The target was methionyl-tRNA synthetase, the enzyme that attaches methionine to its tRNA, and the sequence used may be a single domain of it. The site lay along a helical stretch near the N-terminus and the strands beside it.

Target sequence: MSHSEVYKWFELYFPQYAGDKVETWFQNGKNSIRIRQKNHQEFIFTFNNEGNWRFETVESFMNGLRGGKK

The binder was an antibody Fv, starting from: VH: EVQLVQSGAEVKKPGSSVKVSCKASGYTFSSYAISWVRQAPGQGLEWMGEIFISSDITYYAQKFQGRVTITADESTSTAYMELSSLRSEDTAVYYCARKGRNGFELDYWGQGTLVTVSS VL: NFMLTQPHSVSESPGKTVTISCTRSSGSFRYSALQWYQQRPGSAPTTVIYRVNKRPSGVPDRFSGSIDSSSNSASLTISGLKTEDEADYYCQSVDVDLKQKVFGGGTKLTVL

Every statement about binding here is a prediction from a modeled interface, with structures and outcomes alike computed rather than measured. Numbering is sequential along each chain. Binder residues are marked VH or VL, and unmarked residues are the target's. Each step was made on the running best and compared with it, and edits were carried forward only when predicted affinity rose.

Step 1 put methionine in place of VH Phe52, which lay against the target's Pro15, and phenylalanine in place of VL Ala33, which grazed Trp9. Predicted affinity fell, and the variant had no reliable pose. A ring at VL 33 may have crowded Trp9, though either edit could have been responsible.

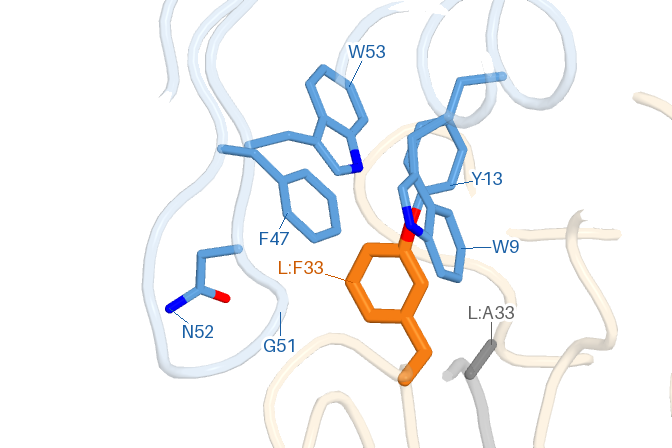
Phenylalanine (new, orange) in place of VL Ala33 (old, gray), with target residues in blue, including Trp9, Tyr13 and Phe47. Dashes in these pictures mark polar contacts in a single prediction; only those that persist from model to model count as bonds in the text.

Step 2 put serine in place of VH Asn102, which rested on Trp53, and glutamate in place of VL Val94, which touched Leu12. Predicted affinity held about level. In a shifted pose, the serine brushed Trp9, the glutamate brushed Tyr13, and VH Phe104 left Leu12. Neither original side chain appeared essential.

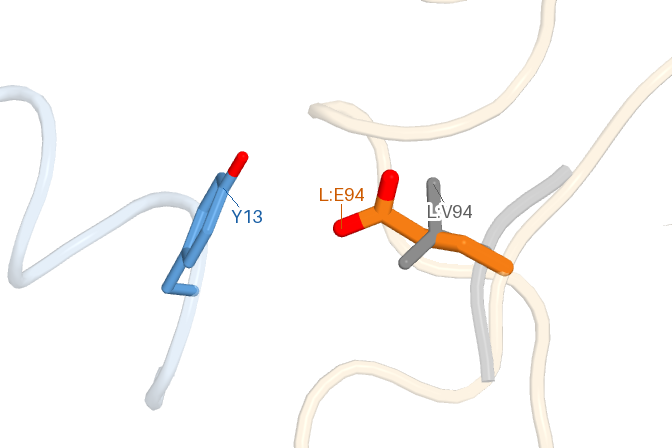
Glutamate in place of VL Val94 beside target Tyr13, with the old binder laid onto the new pose.

Step 3 tried histidine in place of VH Phe104, whose ring met Trp9, Leu12 and Tyr13, and asparagine in place of VL Asp97, the salt-bridge partner of Lys8. The result was a fall in predicted affinity. The pose was uncertain, but a more polar ring on a hydrophobic patch and a lost charge pair were both plausible costs.

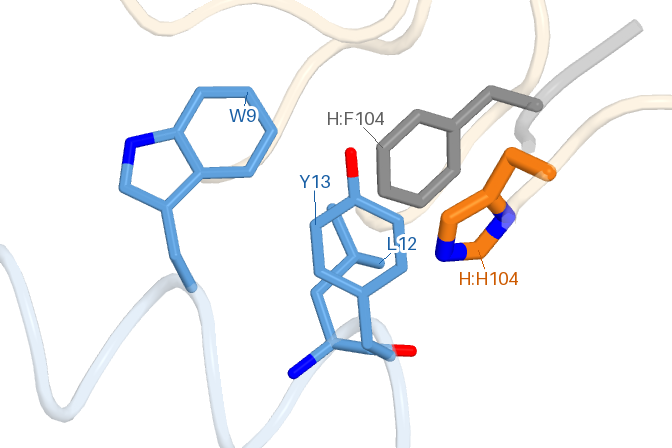
Histidine in place of VH Phe104, with target Trp9, Leu12 and Tyr13.

Step 4 put phenylalanine in place of VL Lys99, which lay along Glu11 and Leu12 and formed a salt bridge with Glu11. Predicted affinity fell sharply, and no dependable pose emerged. A rigid, uncharged ring probably suited this spot poorly, whereas lysine offered a flexible chain to the leucine and a positive charge near the glutamate.

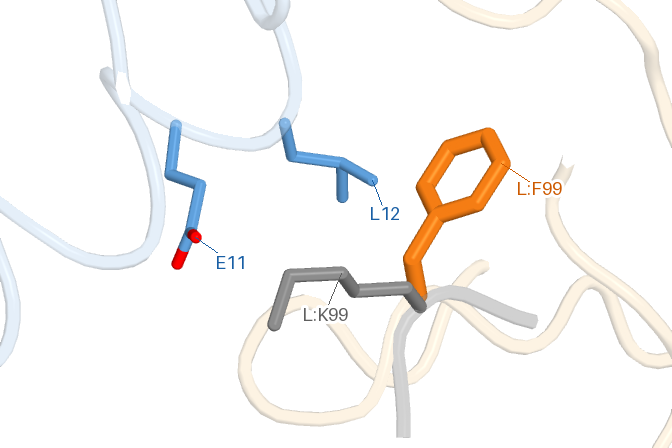
Phenylalanine in place of VL Lys99 near target Glu11 and Leu12, with the variant laid onto the earlier pose.

Step 5 paired histidine in place of VH Phe104, the ring on Trp9, Leu12 and Tyr13, with glutamine in place of VL Arg30, which had no consistent target contact. Predicted affinity fell, leaving the new contacts unresolved. Two losses sharing the histidine cast suspicion on it, although it was never tested alone.

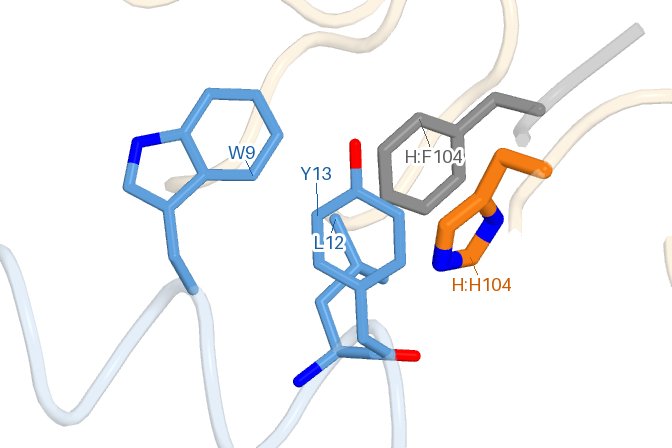
Target Trp9, Leu12 and Tyr13 around histidine in place of VH Phe104.

Step 6 introduced methionine in place of VH Ile57, which touched Pro15, and threonine in place of VL Val96, which sat among Lys8, Trp9 and Leu12. A large fall in predicted affinity followed, with no trustworthy pose. Threonine resembles valine in shape, so its hydroxyl may have been unwelcome among these hydrophobic surfaces, but the methionine could also have contributed.

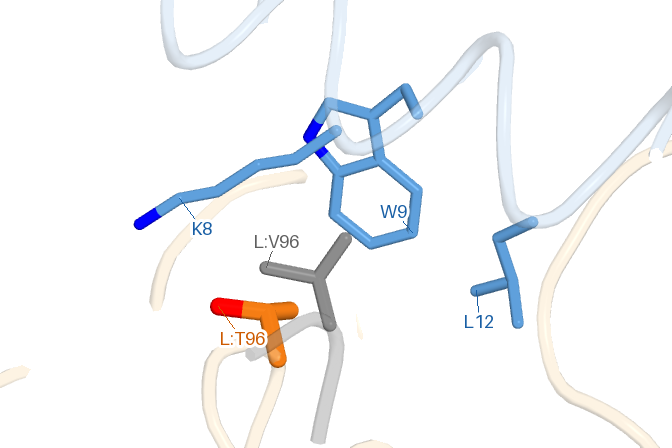
Threonine in place of VL Val96, with target Lys8, Trp9 and Leu12.

Step 7 put tyrosine in place of VL Ser32, which made no lasting contact with the target. Predicted affinity was essentially unchanged. The tyrosine hydrogen-bonded to Trp9 and lay against Trp9, Phe47, Asn49 and Gly51. However, VL Tyr31 lost Met1 and Phe47, and VL Val94 lost Leu12, so the new ring seemed to trade one set of contacts for another.

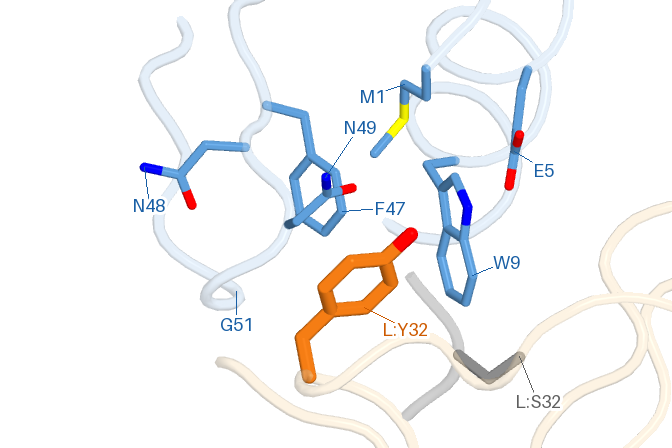
Tyrosine in place of VL Ser32 near target Trp9, Phe47, Asn49 and Gly51, with the old binder laid onto the new pose.

Step 8 combined leucine in place of VL Tyr31, which covered Met1, Trp9 and Phe47, with histidine in place of VL Lys99, the neighbor of Glu11 and Leu12. Predicted affinity fell, and the binder could not be placed with confidence. Losing a broad aromatic face, a dependable positive charge, or both might explain it.

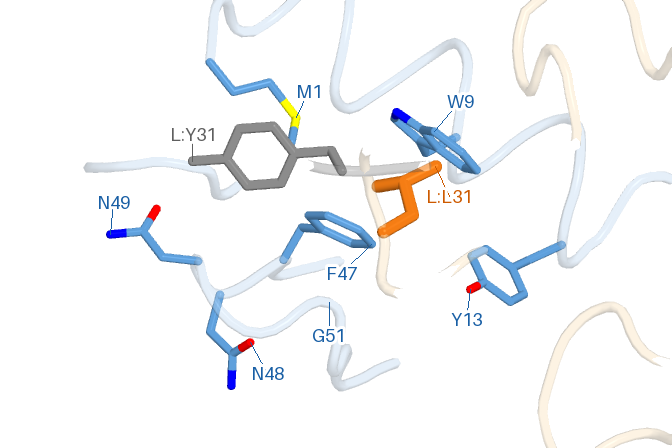
Leucine in place of VL Tyr31 near target Met1, Trp9 and Phe47, with the variant laid onto the earlier pose.

Step 9 put asparagine in place of VL Ser32, which lacked a regular partner, and alanine in place of VL Val96, which contacted Lys8, Trp9 and Leu12. With this pair, predicted affinity fell. No clear pose was available, but alanine may have been too small to fill valine's space. The asparagine's share was unknown.

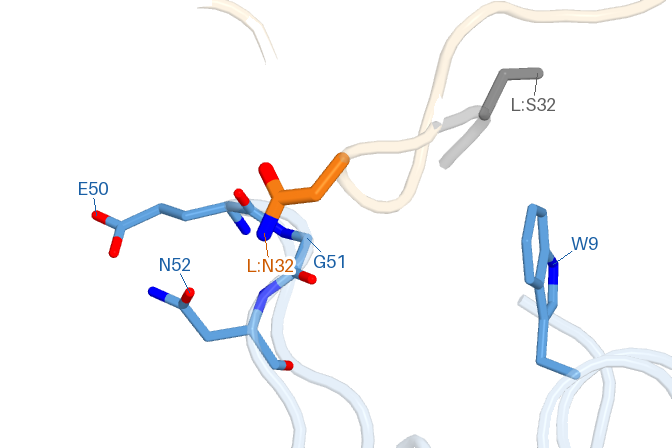
Asparagine in place of VL Ser32 near target Trp9, Glu50, Gly51 and Asn52, with the variant laid onto the earlier pose.

Step 10 tried threonine in place of VL Val96, on Lys8, Trp9 and Leu12, and isoleucine in place of VL Lys99, on Glu11 and Leu12. Predicted affinity fell steeply, and the pose was unsettled. The pair added polarity at a hydrophobic contact and removed charge beside an acid, either of which could have hurt.

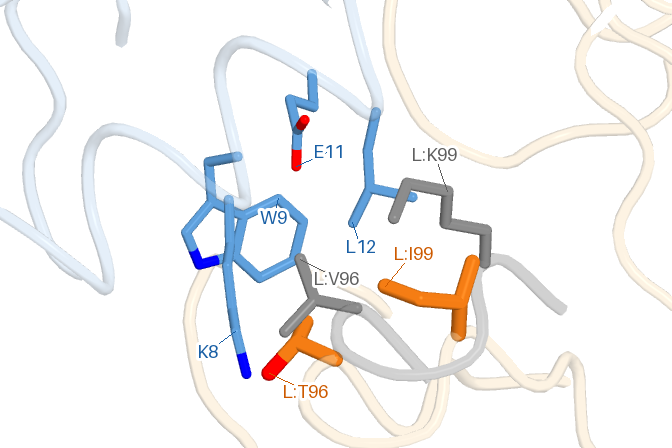
Threonine in place of VL Val96 and isoleucine in place of VL Lys99, with target Lys8, Trp9, Glu11 and Leu12.

Step 11 put tryptophan in place of VH Phe104, which rested on Trp9, Leu12 and Tyr13, and arginine in place of VL Ser32, which had no stable contact. The fall in predicted affinity was large, and no convincing pose remained. Both edits added bulk near Trp9, so crowding was a possible cause.

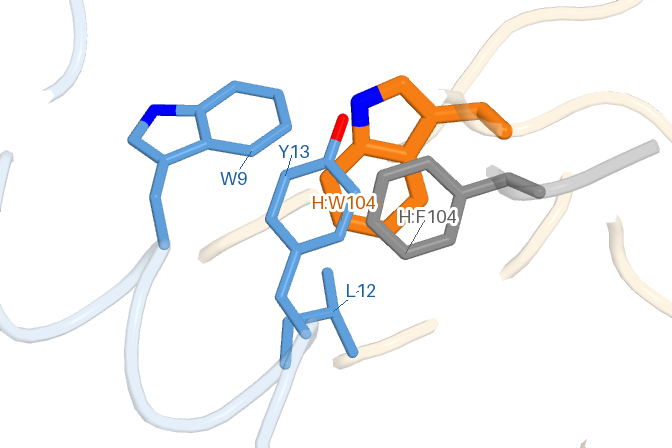
Tryptophan in place of VH Phe104, with target Trp9, Leu12 and Tyr13.

Step 12 introduced tyrosine in place of VH Phe52, on Pro15, and isoleucine in place of VL Val96, on Lys8, Trp9 and Leu12. Predicted affinity stayed about the same. Both new residues kept those partners, although VL Val94 lost Leu12. Preserving aromatic and branched hydrophobic character apparently preserved the fit.

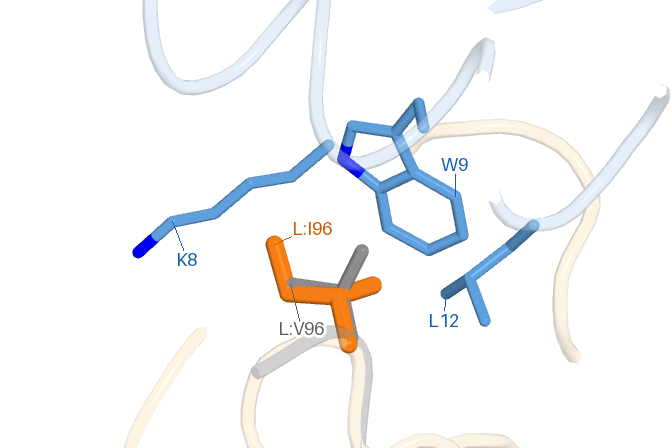
Isoleucine in place of VL Val96, with target Lys8, Trp9 and Leu12.

Step 13 put asparagine in place of VH Phe52, which lay on Pro15, and isoleucine in place of VH Ser55, which touched Gln16. Predicted affinity rose, making this the running best. The isoleucine reached both Pro15 and Gln16, while the asparagine only skimmed Pro15. Packing was lost between VL Val94 and Leu12 and between VL Lys99 and Glu11. The isoleucine may have taken over covering the nonpolar proline ring, but neither edit was isolated.

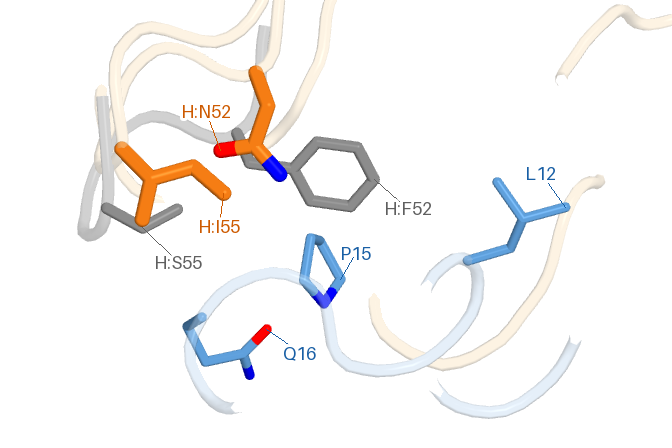
Isoleucine in place of VH Ser55 and asparagine in place of VH Phe52, with target Leu12, Pro15 and Gln16.

Step 14 tried valine in place of VH Ile55, on Pro15 and Gln16, and asparagine in place of VL Arg30, which now grazed Asn49, Glu50 and Gly51. A rise in predicted affinity carried both forward. Valine kept isoleucine's partners, and the asparagine settled against Trp9 and Phe47 and hydrogen-bonded to the Asn48 backbone. VL Tyr31 exchanged Met1 and Phe47 for Glu50 and a backbone hydrogen bond with Asn49, while VL Lys99 regained its packing against Glu11 and VL Val94 lost a contact with Trp9. A closer fit of the light-chain loop may have helped, as may the smaller valine.

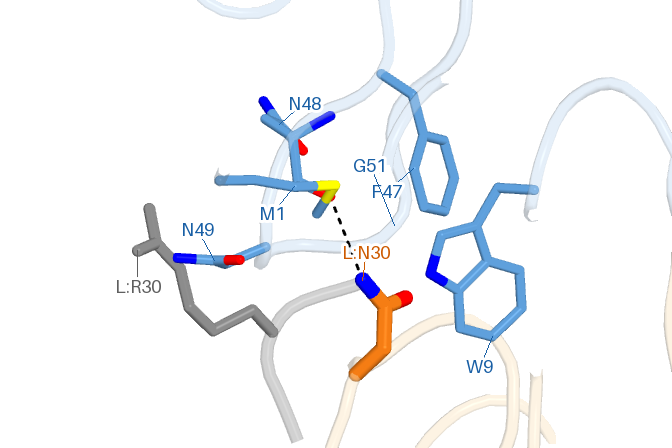
Asparagine in place of VL Arg30, with target residues including Trp9, Phe47 and Asn48.

Step 15 put aspartate in place of VH Tyr59, which lightly touched Glu11 and Pro15, and glycine in place of VL Ser32, which by then hydrogen-bonded to Tyr13 and met Phe47. Predicted affinity fell a long way, with no reliable pose. Aspartate may have repelled Glu11, while glycine removed a hydroxyl and may have loosened its loop.

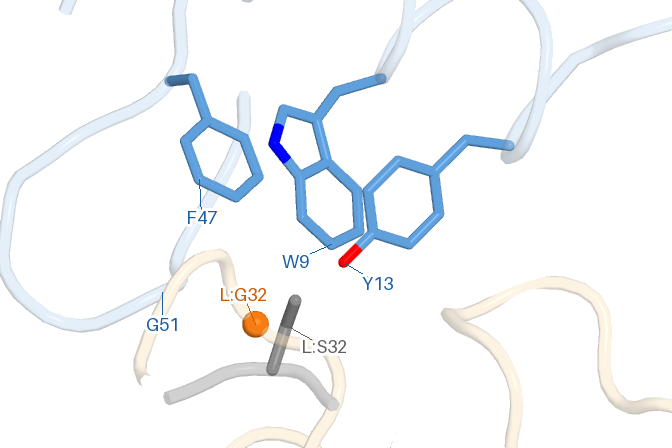
Glycine in place of VL Ser32, with target Trp9, Tyr13, Phe47 and Gly51.

Step 16 put glutamate in place of VL Asn30, which contacted Trp9, Phe47 and the Asn48 backbone. Predicted affinity fell. The glutamate only just reached Gly51. VL Tyr31 lost its bond to Asn49 and VL Lys99 its packing against Glu11, although VL Val94 regained Trp9. A longer, negative side chain probably fitted poorly on an aromatic surface near Glu50.

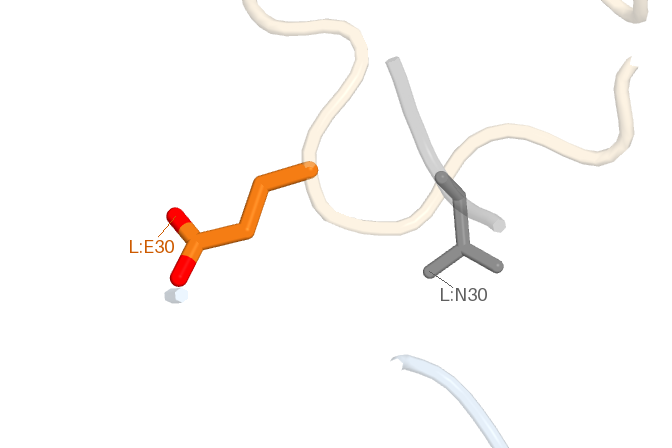
Glutamate in place of VL Asn30, with the old binder laid onto the new pose and no target residue close enough to draw.

Step 17 put proline in place of VL Ala33, which now sat against Trp9. Predicted affinity rose, and the edit was kept. Proline stayed on Trp9, and VL Tyr31 recovered Met1 and Phe47 and hydrogen-bonded to the target's Asn31. VL Asn30 gave up Trp9, Phe47 and Asn48, so those contacts were apparently dispensable. Proline restricts the backbone and may have held the loop in a shape that favored VL Tyr31.

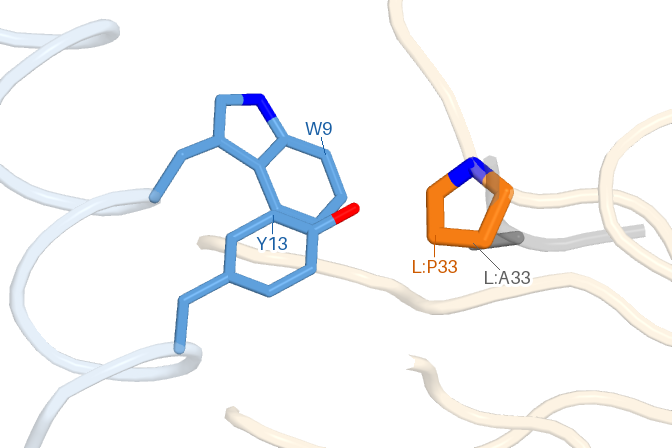
Proline in place of VL Ala33, with target Trp9 and Tyr13.

The best design overall came from step 17 and carried VH Asn52, VH Val55, VL Asn30 and VL Pro33. Its predicted affinity was far above that of the start, and its interface was modeled with confidence.

Final design: VH: EVQLVQSGAEVKKPGSSVKVSCKASGYTFSSYAISWVRQAPGQGLEWMGEINISVDITYYAQKFQGRVTITADESTSTAYMELSSLRSEDTAVYYCARKGRNGFELDYWGQGTLVTVSS VL: NFMLTQPHSVSESPGKTVTISCTRSSGSFNYSPLQWYQQRPGSAPTTVIYRVNKRPSGVPDRFSGSIDSSSNSASLTISGLKTEDEADYYCQSVDVDLKQKVFGGGTKLTVL

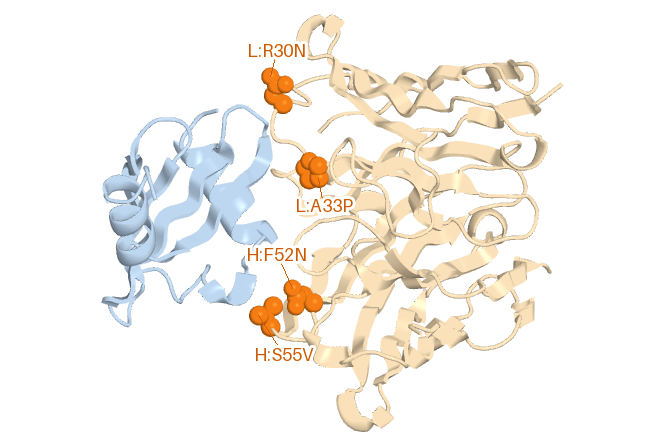
The whole final complex, with the target pale blue, the binder pale orange and the side chains that differ from the start as orange spheres.

Taken together, the predictions favored close hydrophobic cover of the target's Trp9, Leu12 and Tyr13, supplied by phenylalanine at VH 104, valine or isoleucine at VL 96, and proline at VL 33. Around that core, they favored a branched hydrophobic residue at VH 55 for Pro15 and Gln16, and tyrosine at VL 31 for Met1, Phe47 and Asn31. Aspartate at VL 97 paired with Lys8. Lysine was preferred at VL 99, although its clear contact in the final model was with Leu12, so charge may be only part of its value. VL 30 did best with a small neutral amide, while VH 52, VH 102 and VL 94 tolerated some change.

The predictions argued most directly against phenylalanine at VL 99 and glutamate at VL 30. Paired edits also suggested avoiding polar or undersized residues at VL 96, histidine or tryptophan at VH 104, a bulky ring at VL 33, and an acid at VH 59 near Glu11.